# A nanobody against a *Rhodococcus* ester cyclase

The most distinctive residue of this site is a phenylalanine carried on a loop, a flat aromatic side chain with an aspartate just before it and small residues after it. The target is an ester cyclase from *Rhodococcus*, and the sequence used may be one domain of it.

Target sequence: MTTAKKLTDEERIAIQRQVVKTHIDGESNQDYDTVKATFVADDRIYFDSSPGGIHFDGPAGINEWYIILDSVLPDLHIDVTHQYDTVGASVVEMTASGTHSADFAGVPASGRHITWEAIVVFVFDEEEPDKLITERAYWDNDALIKRMKGEEAPPLMGLLTNPRR

The binder is a nanobody of 122 residues. Numbering runs sequentially along each chain, not by an antibody scheme.

Starting binder sequence: QVQLVETGGGLVQAGGSLRLSCAASGNVDSILFMGWYRQAPGKQRELVAAITGRGKAIYADSVQGRFTISRDNAKNAVYLQMNSLTPEDTAVYFCNAAKQAGSETLELERYWGQGTQVTVSS

Computed backbone of the complex, before any changes:
Amino acid sequence: MTTAKKLTDEERIAIQRQVVKTHIDGESNQDYDTVKATFVADDRIYFDSSPGGIHFDGPAGINEWYIILDSVLPDLHIDVTHQYDTVGASVVEMTASGTHSADFAGVPASGRHITWEAIVVFVFDEEEPDKLITERAYWDNDALIKRMKGEEAPPLMGLLTNPRR
Amino acid sequence: QVQLVETGGGLVQAGGSLRLSCAASGNVDSILFMGWYRQAPGKQRELVAAITGRGKAIYADSVQGRFTISRDNAKNAVYLQMNSLTPEDTAVYFCNAAKQAGSETLELERYWGQGTQVTVSS
């Protein structure tokens, strides 16, 4: 943006959708430099997760999150199933998959290819609306652990497996 | 129980290079990643670089392009090649290994070396 023009809501949402796509494509390509670049350069950035209340503060925390993610799922792939945008935030429903390649949650590395569902909230910076300030992730951790053990687990929600209307 | 032994610190002139080494022993089978942190006087300990067993590396912005982390899986060792050093790189450098804590969460058990001093003179 080379002008001082105030962005419309529609322009902000279009920017948000592109940033989310860049971020998720980066994660599916293990291109963590691209992923990190979608965050604002600010010590207040964080990643947060509902299972276990896991919280990673600042650029160092984000680095640790992605090195853990790569250790456990070095071939992580994400398919977006639905996306809902509002000014300043995007909510993404997704199917994630990868090979369980390191010990996780008391389950030794199994080599199983696993799939699970997640919901992720991407929150954008108010001063730099093309940059993320935080990412919050929600998934069914019990189902993930069962699948890592080779056990059957139900999907997160019927909506994700039975899209309607 | 993971033991970490660091070597390779020292005094170097600005623009110079050092190579740090760290070897892990003990129960090393479930290490998720190893890496290096540093702590300068009056500052908090900060992540410098980390590497997975497959060789995927990630760096703090302040060292990107100047430092290279590498790993020898047969020896359970990691190395930090530090080039183009400046006085701002002066710190105690700590080897770190992280294991999953055995809970149903992503909590980590962290193991630290004793630290090795790196001093960069102008």

Structures and outcomes alike are computed, not measured: each effect on binding is a call drawn from how a structure prediction model rated the interface. Whether any of these designs really binds is unknown.

The loop phenylalanine is the target's F104, between D103 and A105. Nearby, target helices present the nonpolar pair I67 and I68 among polar and acidic residues: E64, D70 and S71. In the starting model, the binder's CDR1 and CDR2 lay mostly over those helices, while its CDR3 reached the F104 loop, the strand residue I54 and the helix around N141.

## L106F

The first substitution enlarged a CDR3 side chain. In the starting design, the binder's L106 rested against I54, W65 and F104 of the target.

Relative to the best design so far, L106F was predicted to leave the association with the target about the same, so the starting design stayed in place. The modelled F106 kept I54 and F104, gave up W65, and gained G52, A105 and N141. Elsewhere, the binder's E104 formed a salt bridge with K149 but left I145, and Q100 lost its hydrogen bond to the backbone of A105. The larger ring's added contacts may have been offset by those losses.

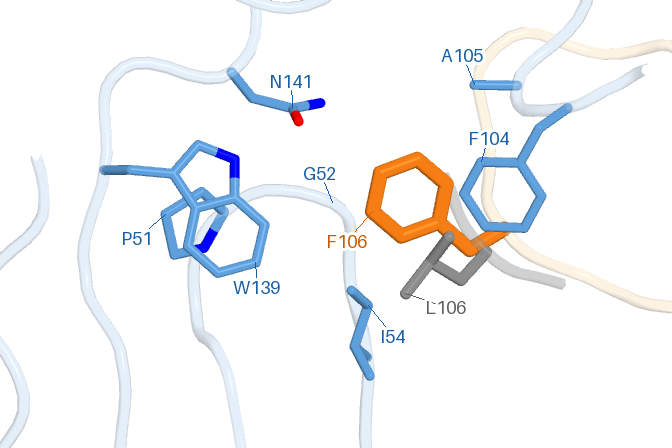
Close-up of L106F, with the old side chain in gray, the new one in orange and target residues, including G52, I54, F104 and N141, in blue. These views use one predicted model apiece and draw its polar contacts as dashes; the discussion ignores those that don't recur across predictions.

## G102D

This round put an acidic side chain at a CDR3 glycine. The binder's G102 made only slight contact with the target's A105 and G106.

The G102D variant was predicted to be no different, or nearly so, from the best design so far in binding, and it was not carried forward. D102 came no closer than a slight contact with G106. The added charge found no basic partner on the target, which probably explains why it brought no gain.

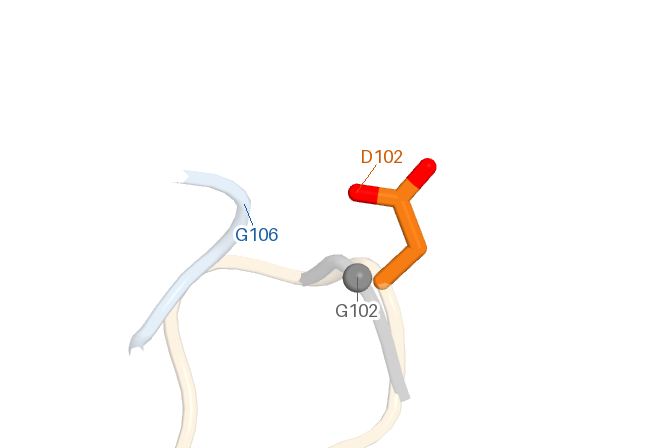
Close-up of G102D beside the target's G106.

## F33Q

The binder's F33, in CDR1, lay against the target's I67 and I68. This substitution replaced its aromatic ring with a polar amide.

Per the model, F33Q probably lowers affinity for the target by a large margin, and the starting design was kept. The model could not settle on a trustworthy placement for this variant, so there were no new contacts to interpret. A polar side chain is probably a poor match for two isoleucines.

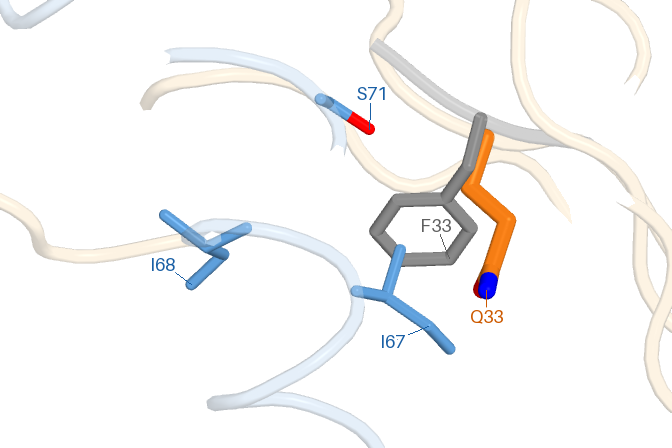
Close-up of F33Q near the target's I67, I68 and S71.

## F33W

The same position was then tried with a larger aromatic. The starting point was again F33, resting on the target's I67 and I68.

Carrying F33W, the binder was expected to attach to the target far less firmly, and the substitution was dropped. W33 kept both isoleucines and added E64, so its own contacts do not explain the drop. Its neighbors did change: the binder's T52 lost I67 and S71, and K56 lost Y32. The extra bulk probably cost more around it than it gained.

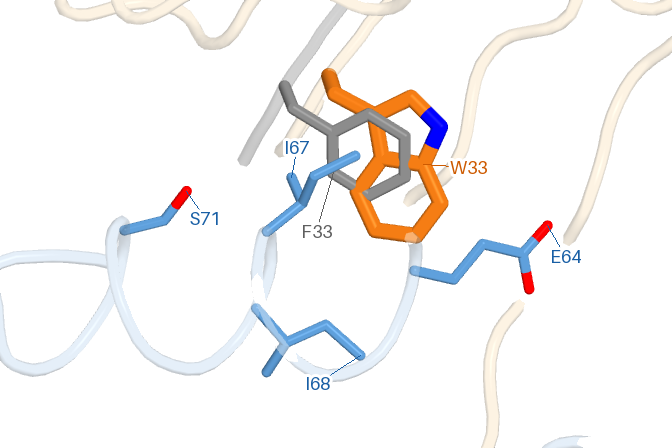
Close-up of F33W with the target's E64, I67, I68 and S71.

## T52N

In CDR2, the binder's T52 lay against the target's I67 and S71. The substitution exchanged its hydroxyl for an amide.

The model suggested that T52N left affinity for the target higher than before, and this variant became the best design so far. The N52 side chain formed hydrogen bonds to the backbone of I67 and to D70 and S71, while still touching I67. The binder's F33 also gained E64, although K56 lost Y32, I58 lost K36, and Y59 lost a backbone hydrogen bond to K36. The amide's extra hydrogen bonding on this polar patch is the likely reason for the gain.

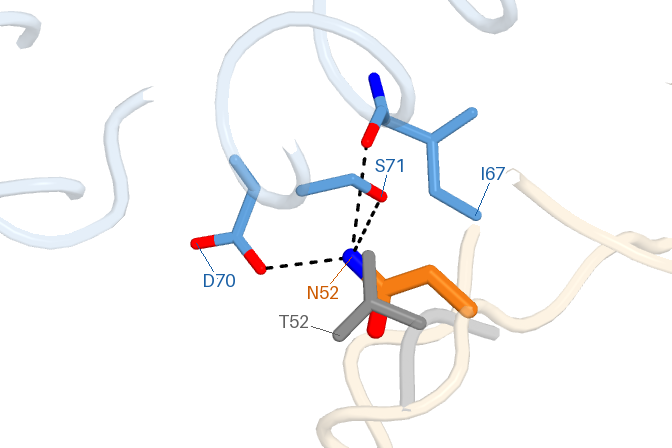
Close-up of T52N with the target's I67, D70 and S71.

## N52H

The next round returned to the new asparagine, whose side chain bonded to the backbone of the target's I67 and to D70 and S71. Histidine took its place.

The call for N52H was that predicted binding was down, and by a large margin, so N52 stayed. H52 still lay against I67 and S71 but made none of the asparagine's hydrogen bonds. The binder's R54 also exchanged its salt bridge with D70 for a hydrogen bond to the backbone of S101. Losing that polar network probably accounts for much of the drop.

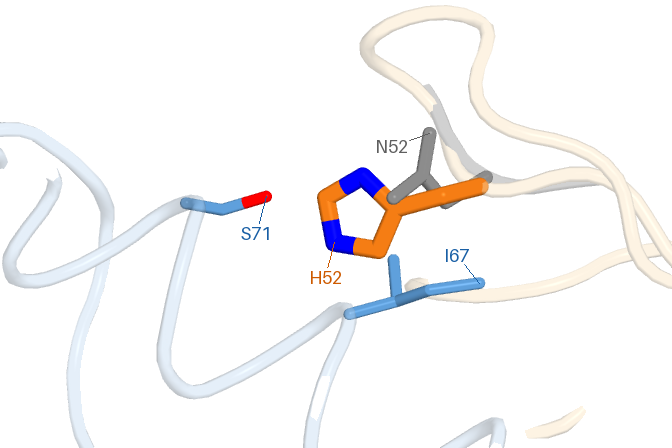
Close-up of N52H with the target's I67 and S71, the old binder laid onto the new pose.

## Q100S

The binder's Q100, in CDR3, rested against the target's F104, and its side chain hydrogen-bonded to the backbone of A105. Serine is shorter but still polar.

Relative to the best design so far, Q100S was predicted to strengthen the association with the target, and it was carried forward. S100 kept the hydrogen bond to the backbone of A105 and lay against D103 instead of F104. Nearby, the binder's T105 gained G53 and L106 gained F56. A small hydroxyl probably suits this spot because it keeps the bond while taking up less room.

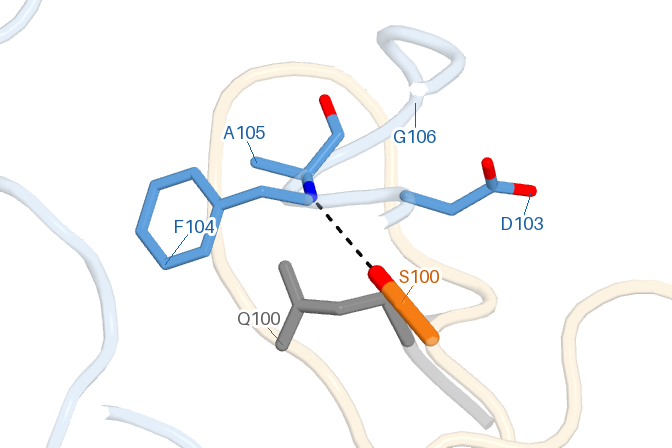
Close-up of Q100S with the target's D103, F104, A105 and G106.

## F33L

By now the binder's F33 touched the target's E64 as well as I67 and I68. Leucine kept the position nonpolar but removed the ring.

The F33L variant was predicted to be about equal to the best design so far in binding, and F33 was retained. L33 touched the same three target residues. Around it, the binder's L32 gained F104 but lost I68 and its backbone hydrogen bond to S71, and E104 lost a backbone-to-backbone bond with A105. Leucine is probably tolerated because it is also nonpolar and no larger than the original.

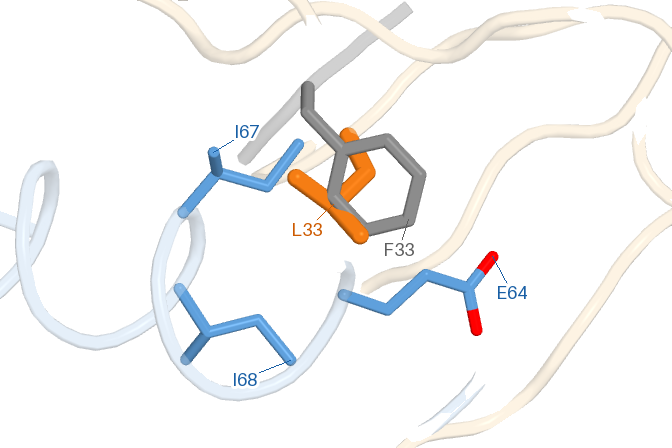
Close-up of F33L with the target's E64, I67 and I68.

## N52G

This round removed the side chain at position 52 altogether, and with it the bonds to the I67 backbone, D70 and S71 of the target.

Per the model, N52G probably lowers affinity for the target, a plain loss, and N52 remained. G52 kept only slight contact with I67 and S71. With no side chain, glycine could not replace the asparagine's hydrogen bonds, which is the likely cause.

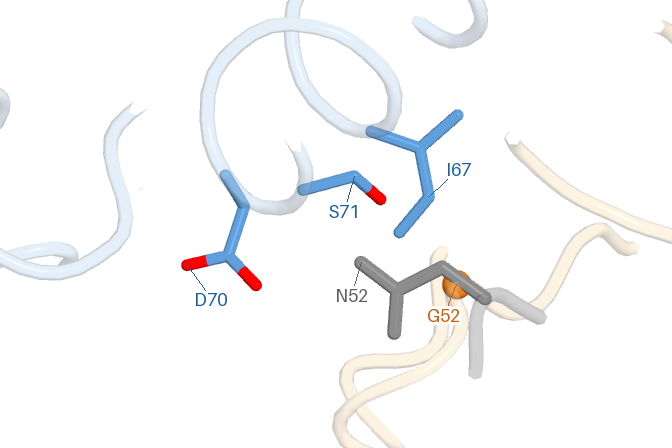
Close-up of N52G with the target's I67, D70 and S71.

## I58V, T105R and L106F

Three substitutions came together. In the binder, I58 lay against the target's N63 and I67, and T105 against G52 and G53. L106 shared a backbone-to-backbone hydrogen bond with G52 and touched I54, F56 and F104.

Carrying I58V, T105R and L106F, the binder was expected to attach to the target more firmly, and all three were carried forward. V58 kept both of its contacts. The R105 side chain hydrogen-bonded to the backbone of S50 and P51, and F106 kept its earlier contacts while adding I68. Some contacts were lost, among them a hydrogen bond from the binder's S30 to D103. The polar reach of arginine and the larger aromatic surface may both have helped, but this round cannot divide the credit.

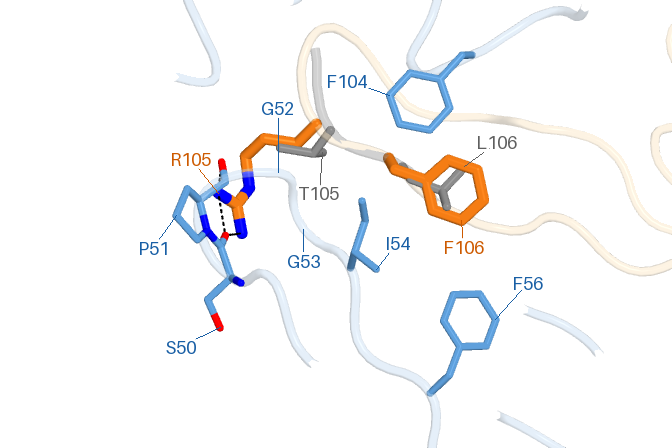
Close-up of L106F and T105R with the target's S50, P51, G52, I54, F56 and F104.

## E104L

The binder's E104 made two backbone hydrogen bonds, to the target's A105 and N141. Its side chain formed a salt bridge with K149 but sat near the like-charged D142.

The model suggested that E104L left affinity for the target about where it was, and E104 was kept. L104 preserved both backbone bonds and lay against I145. The lost salt bridge may have been balanced by the new nonpolar contact and by relief from the nearby negative charge.

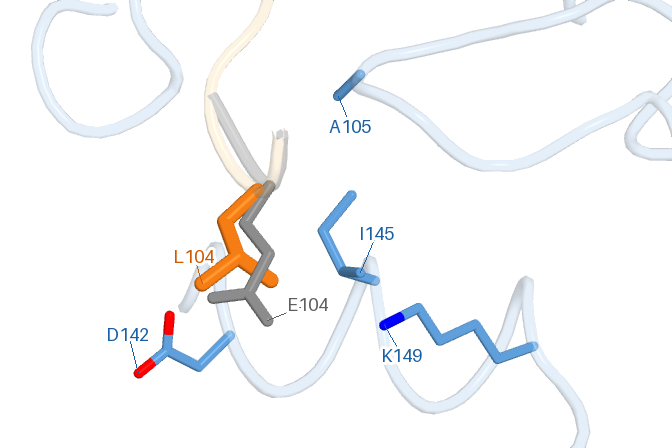
Close-up of E104L with the target's A105, D142, I145 and K149.

## S100D, E104G and R105I

Three neighboring CDR3 residues changed at once. S100 held the backbone of the target's A105 and touched D103, E104 had the contacts just described, and R105 held the backbone of S50 and P51 while touching G52.

The call for S100D, E104G and R105I together was that predicted binding was roughly flat, and none was adopted. D100 bonded to the backbone of both A105 and G106 and also touched D103 and F104. G104 kept the two backbone bonds but lost the salt bridge, and I105 touched only G52 and G53. Gains and losses may have canceled, though their separate effects are unknown.

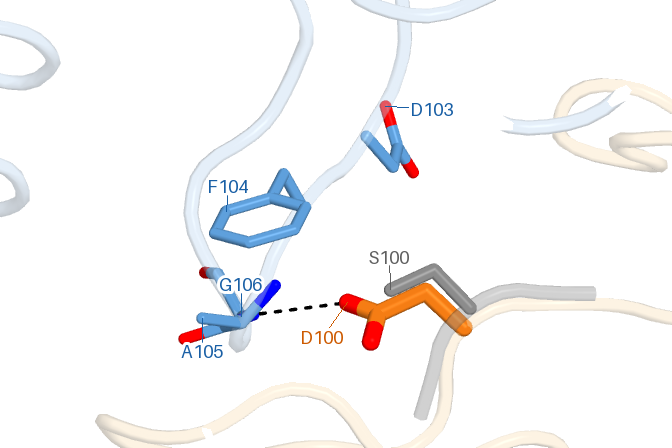
Close-up of S100D with the target's D103, F104, A105 and G106.

## A50R

The binder's A50, in CDR2, made slight contact with the target's I67. Arginine brought both length and positive charge.

Relative to the best design so far, A50R was predicted to weaken the association with the target, and A50 was kept. R50 formed a salt bridge with E64 and lay against I67. However, the binder's Y37 lost its hydrogen bond to E64, L47 lost A60, and V58 lost I67. The bulky side chain probably disturbed neighbors that were already well placed.

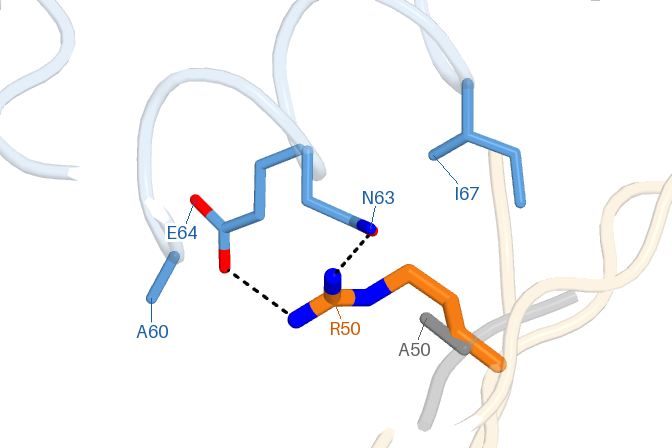
Close-up of A50R with the target's A60, N63, E64 and I67.

## A50Y, N52S and E104I

This round combined changes at three binder positions: A50, with its slight contact to the target's I67; N52, with its bonds to the I67 backbone, D70 and S71; and E104, with its backbone bonds and its salt bridge to K149.

The variant carrying A50Y, N52S and E104I was predicted to be a far weaker binder than the best design so far, and all three were dropped. Y50 hydrogen-bonded to E64, S52 made only slight contact with its former partners, and I104 touched I145 but lost the bonds to A105 and K149. The binder's K56 and Y59 also lost hydrogen bonds, to Q30 and N63. Losing the asparagine's bonds probably contributed, but the three effects cannot be separated.

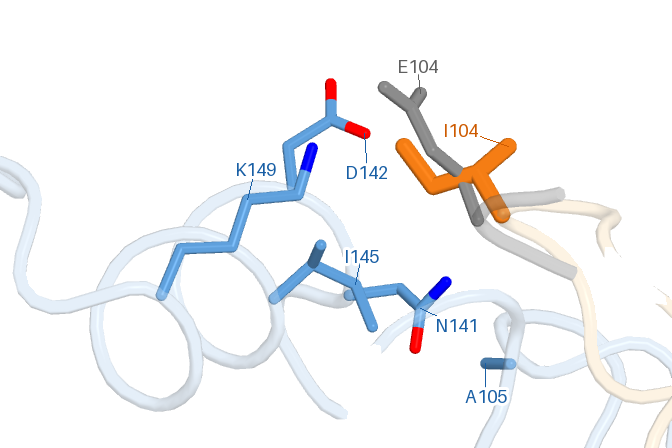
Close-up of E104I with the target's A105, N141, D142, I145 and K149.

## R110Q

The binder's R110, in CDR3, formed a salt bridge with the target's E64. Glutamine removed the charge.

Per the model, R110Q probably does not alter affinity for the target appreciably, and R110 stayed. Q110 made only slight contact with E64. The binder's Y37 still hydrogen-bonded to that glutamate, which may be why losing the salt bridge cost so little.

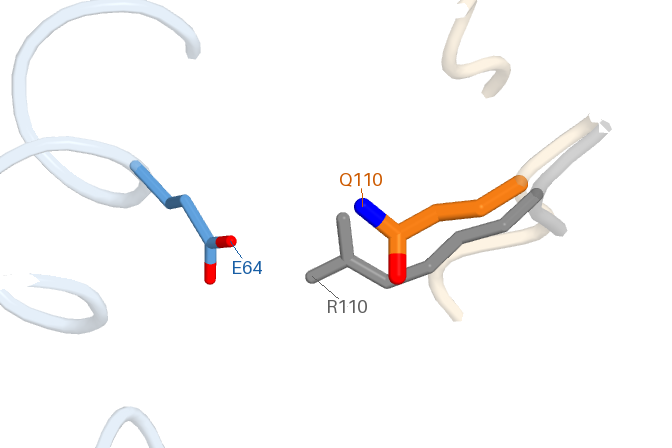
Close-up of R110Q with the target's E64.

## L32F

The binder's L32, in CDR1, lay against the target's I68 and made a backbone hydrogen bond to S71. Phenylalanine offered a larger nonpolar surface.

Carrying L32F, the binder was expected to attach to the target with about equal firmness, and L32 was retained. F32 kept I68 and added V72, but the backbone bond to S71 disappeared. The binder's S100 also moved its hydrogen bond from the backbone of A105 to that of D103. The wider nonpolar contact may have only made up for the lost bond.

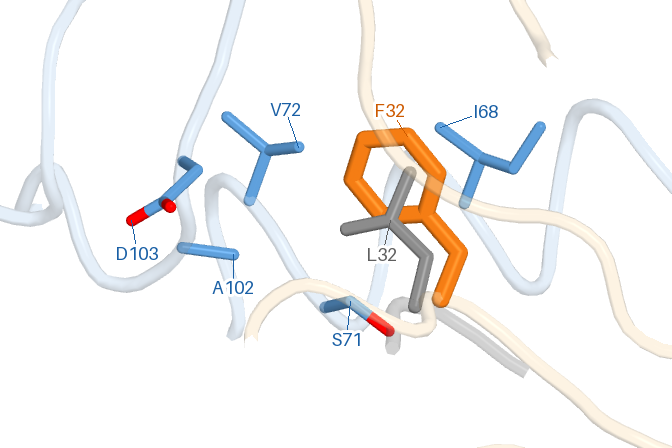
Close-up of L32F with the target's I68, S71, V72, A102 and D103.

## S30K

The binder's S30, in CDR1, rested against the target's D103. Lysine placed a positive charge beside that acid.

The model suggested that S30K left affinity for the target about where it was, and S30 was kept. K30 stayed against D103 and formed a salt bridge with it. The charges matched, yet no clear gain followed, and the contacts do not show why.

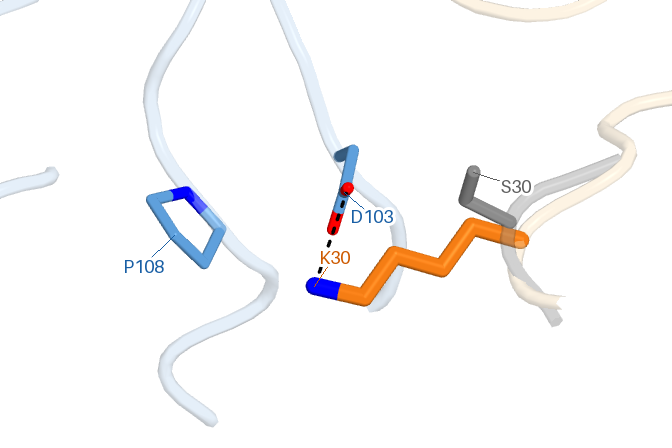
Close-up of S30K with the target's D103 and P108.

## The best design overall

The best design overall carried T52N, Q100S, I58V, T105R and L106F, and was predicted to bind far better than the starting nanobody.

Final binder sequence: QVQLVETGGGLVQAGGSLRLSCAASGNVDSILFMGWYRQAPGKQRELVAAINGRGKAVYADSVQGRFTISRDNAKNAVYLQMNSLTPEDTAVYFCNAAKSAGSERFELERYWGQGTQVTVSS

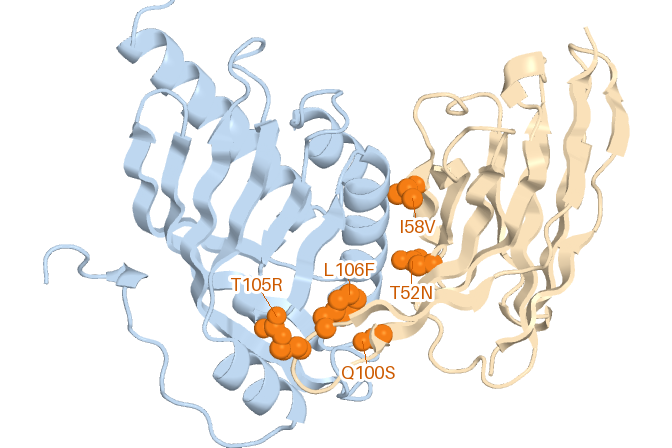
The whole final complex, with the target in pale blue, the binder in pale orange and the side chains that differ from the start as orange spheres.

## What this target wants from a binder

The predictions favor a nonpolar side chain of moderate size at binder position 33, facing the target's I67 and I68. Phenylalanine and leucine came out about equal, while polar glutamine and bulkier tryptophan were both far worse.

Position 52 wants asparagine, which can bond to the I67 backbone, D70 and S71 together. Threonine, histidine and glycine were all predicted to be weaker there, and serine appeared only in a combination that fared far worse. Position 50 is best kept small: arginine was predicted to hurt, and tyrosine belonged to that same poor combination.

Along the F104 loop, a short polar side chain at position 100 is favored, with serine ahead of glutamine. Arginine at 105 and phenylalanine at 106 came in with a predicted gain, alongside valine at 58, but their shares are unknown. L106F alone made little difference in the starting design, and a later combination that removed R105 was roughly flat.

Charge pairing alone is a weak guide here. Adding a salt bridge to D103 from position 30, or removing the one to E64 from position 110, barely moved the prediction, and E104 could become leucine at little cost. The predictions favor hydrogen bonds and snug nonpolar contacts that leave their neighbors in place, and they warn against bulk that displaces them.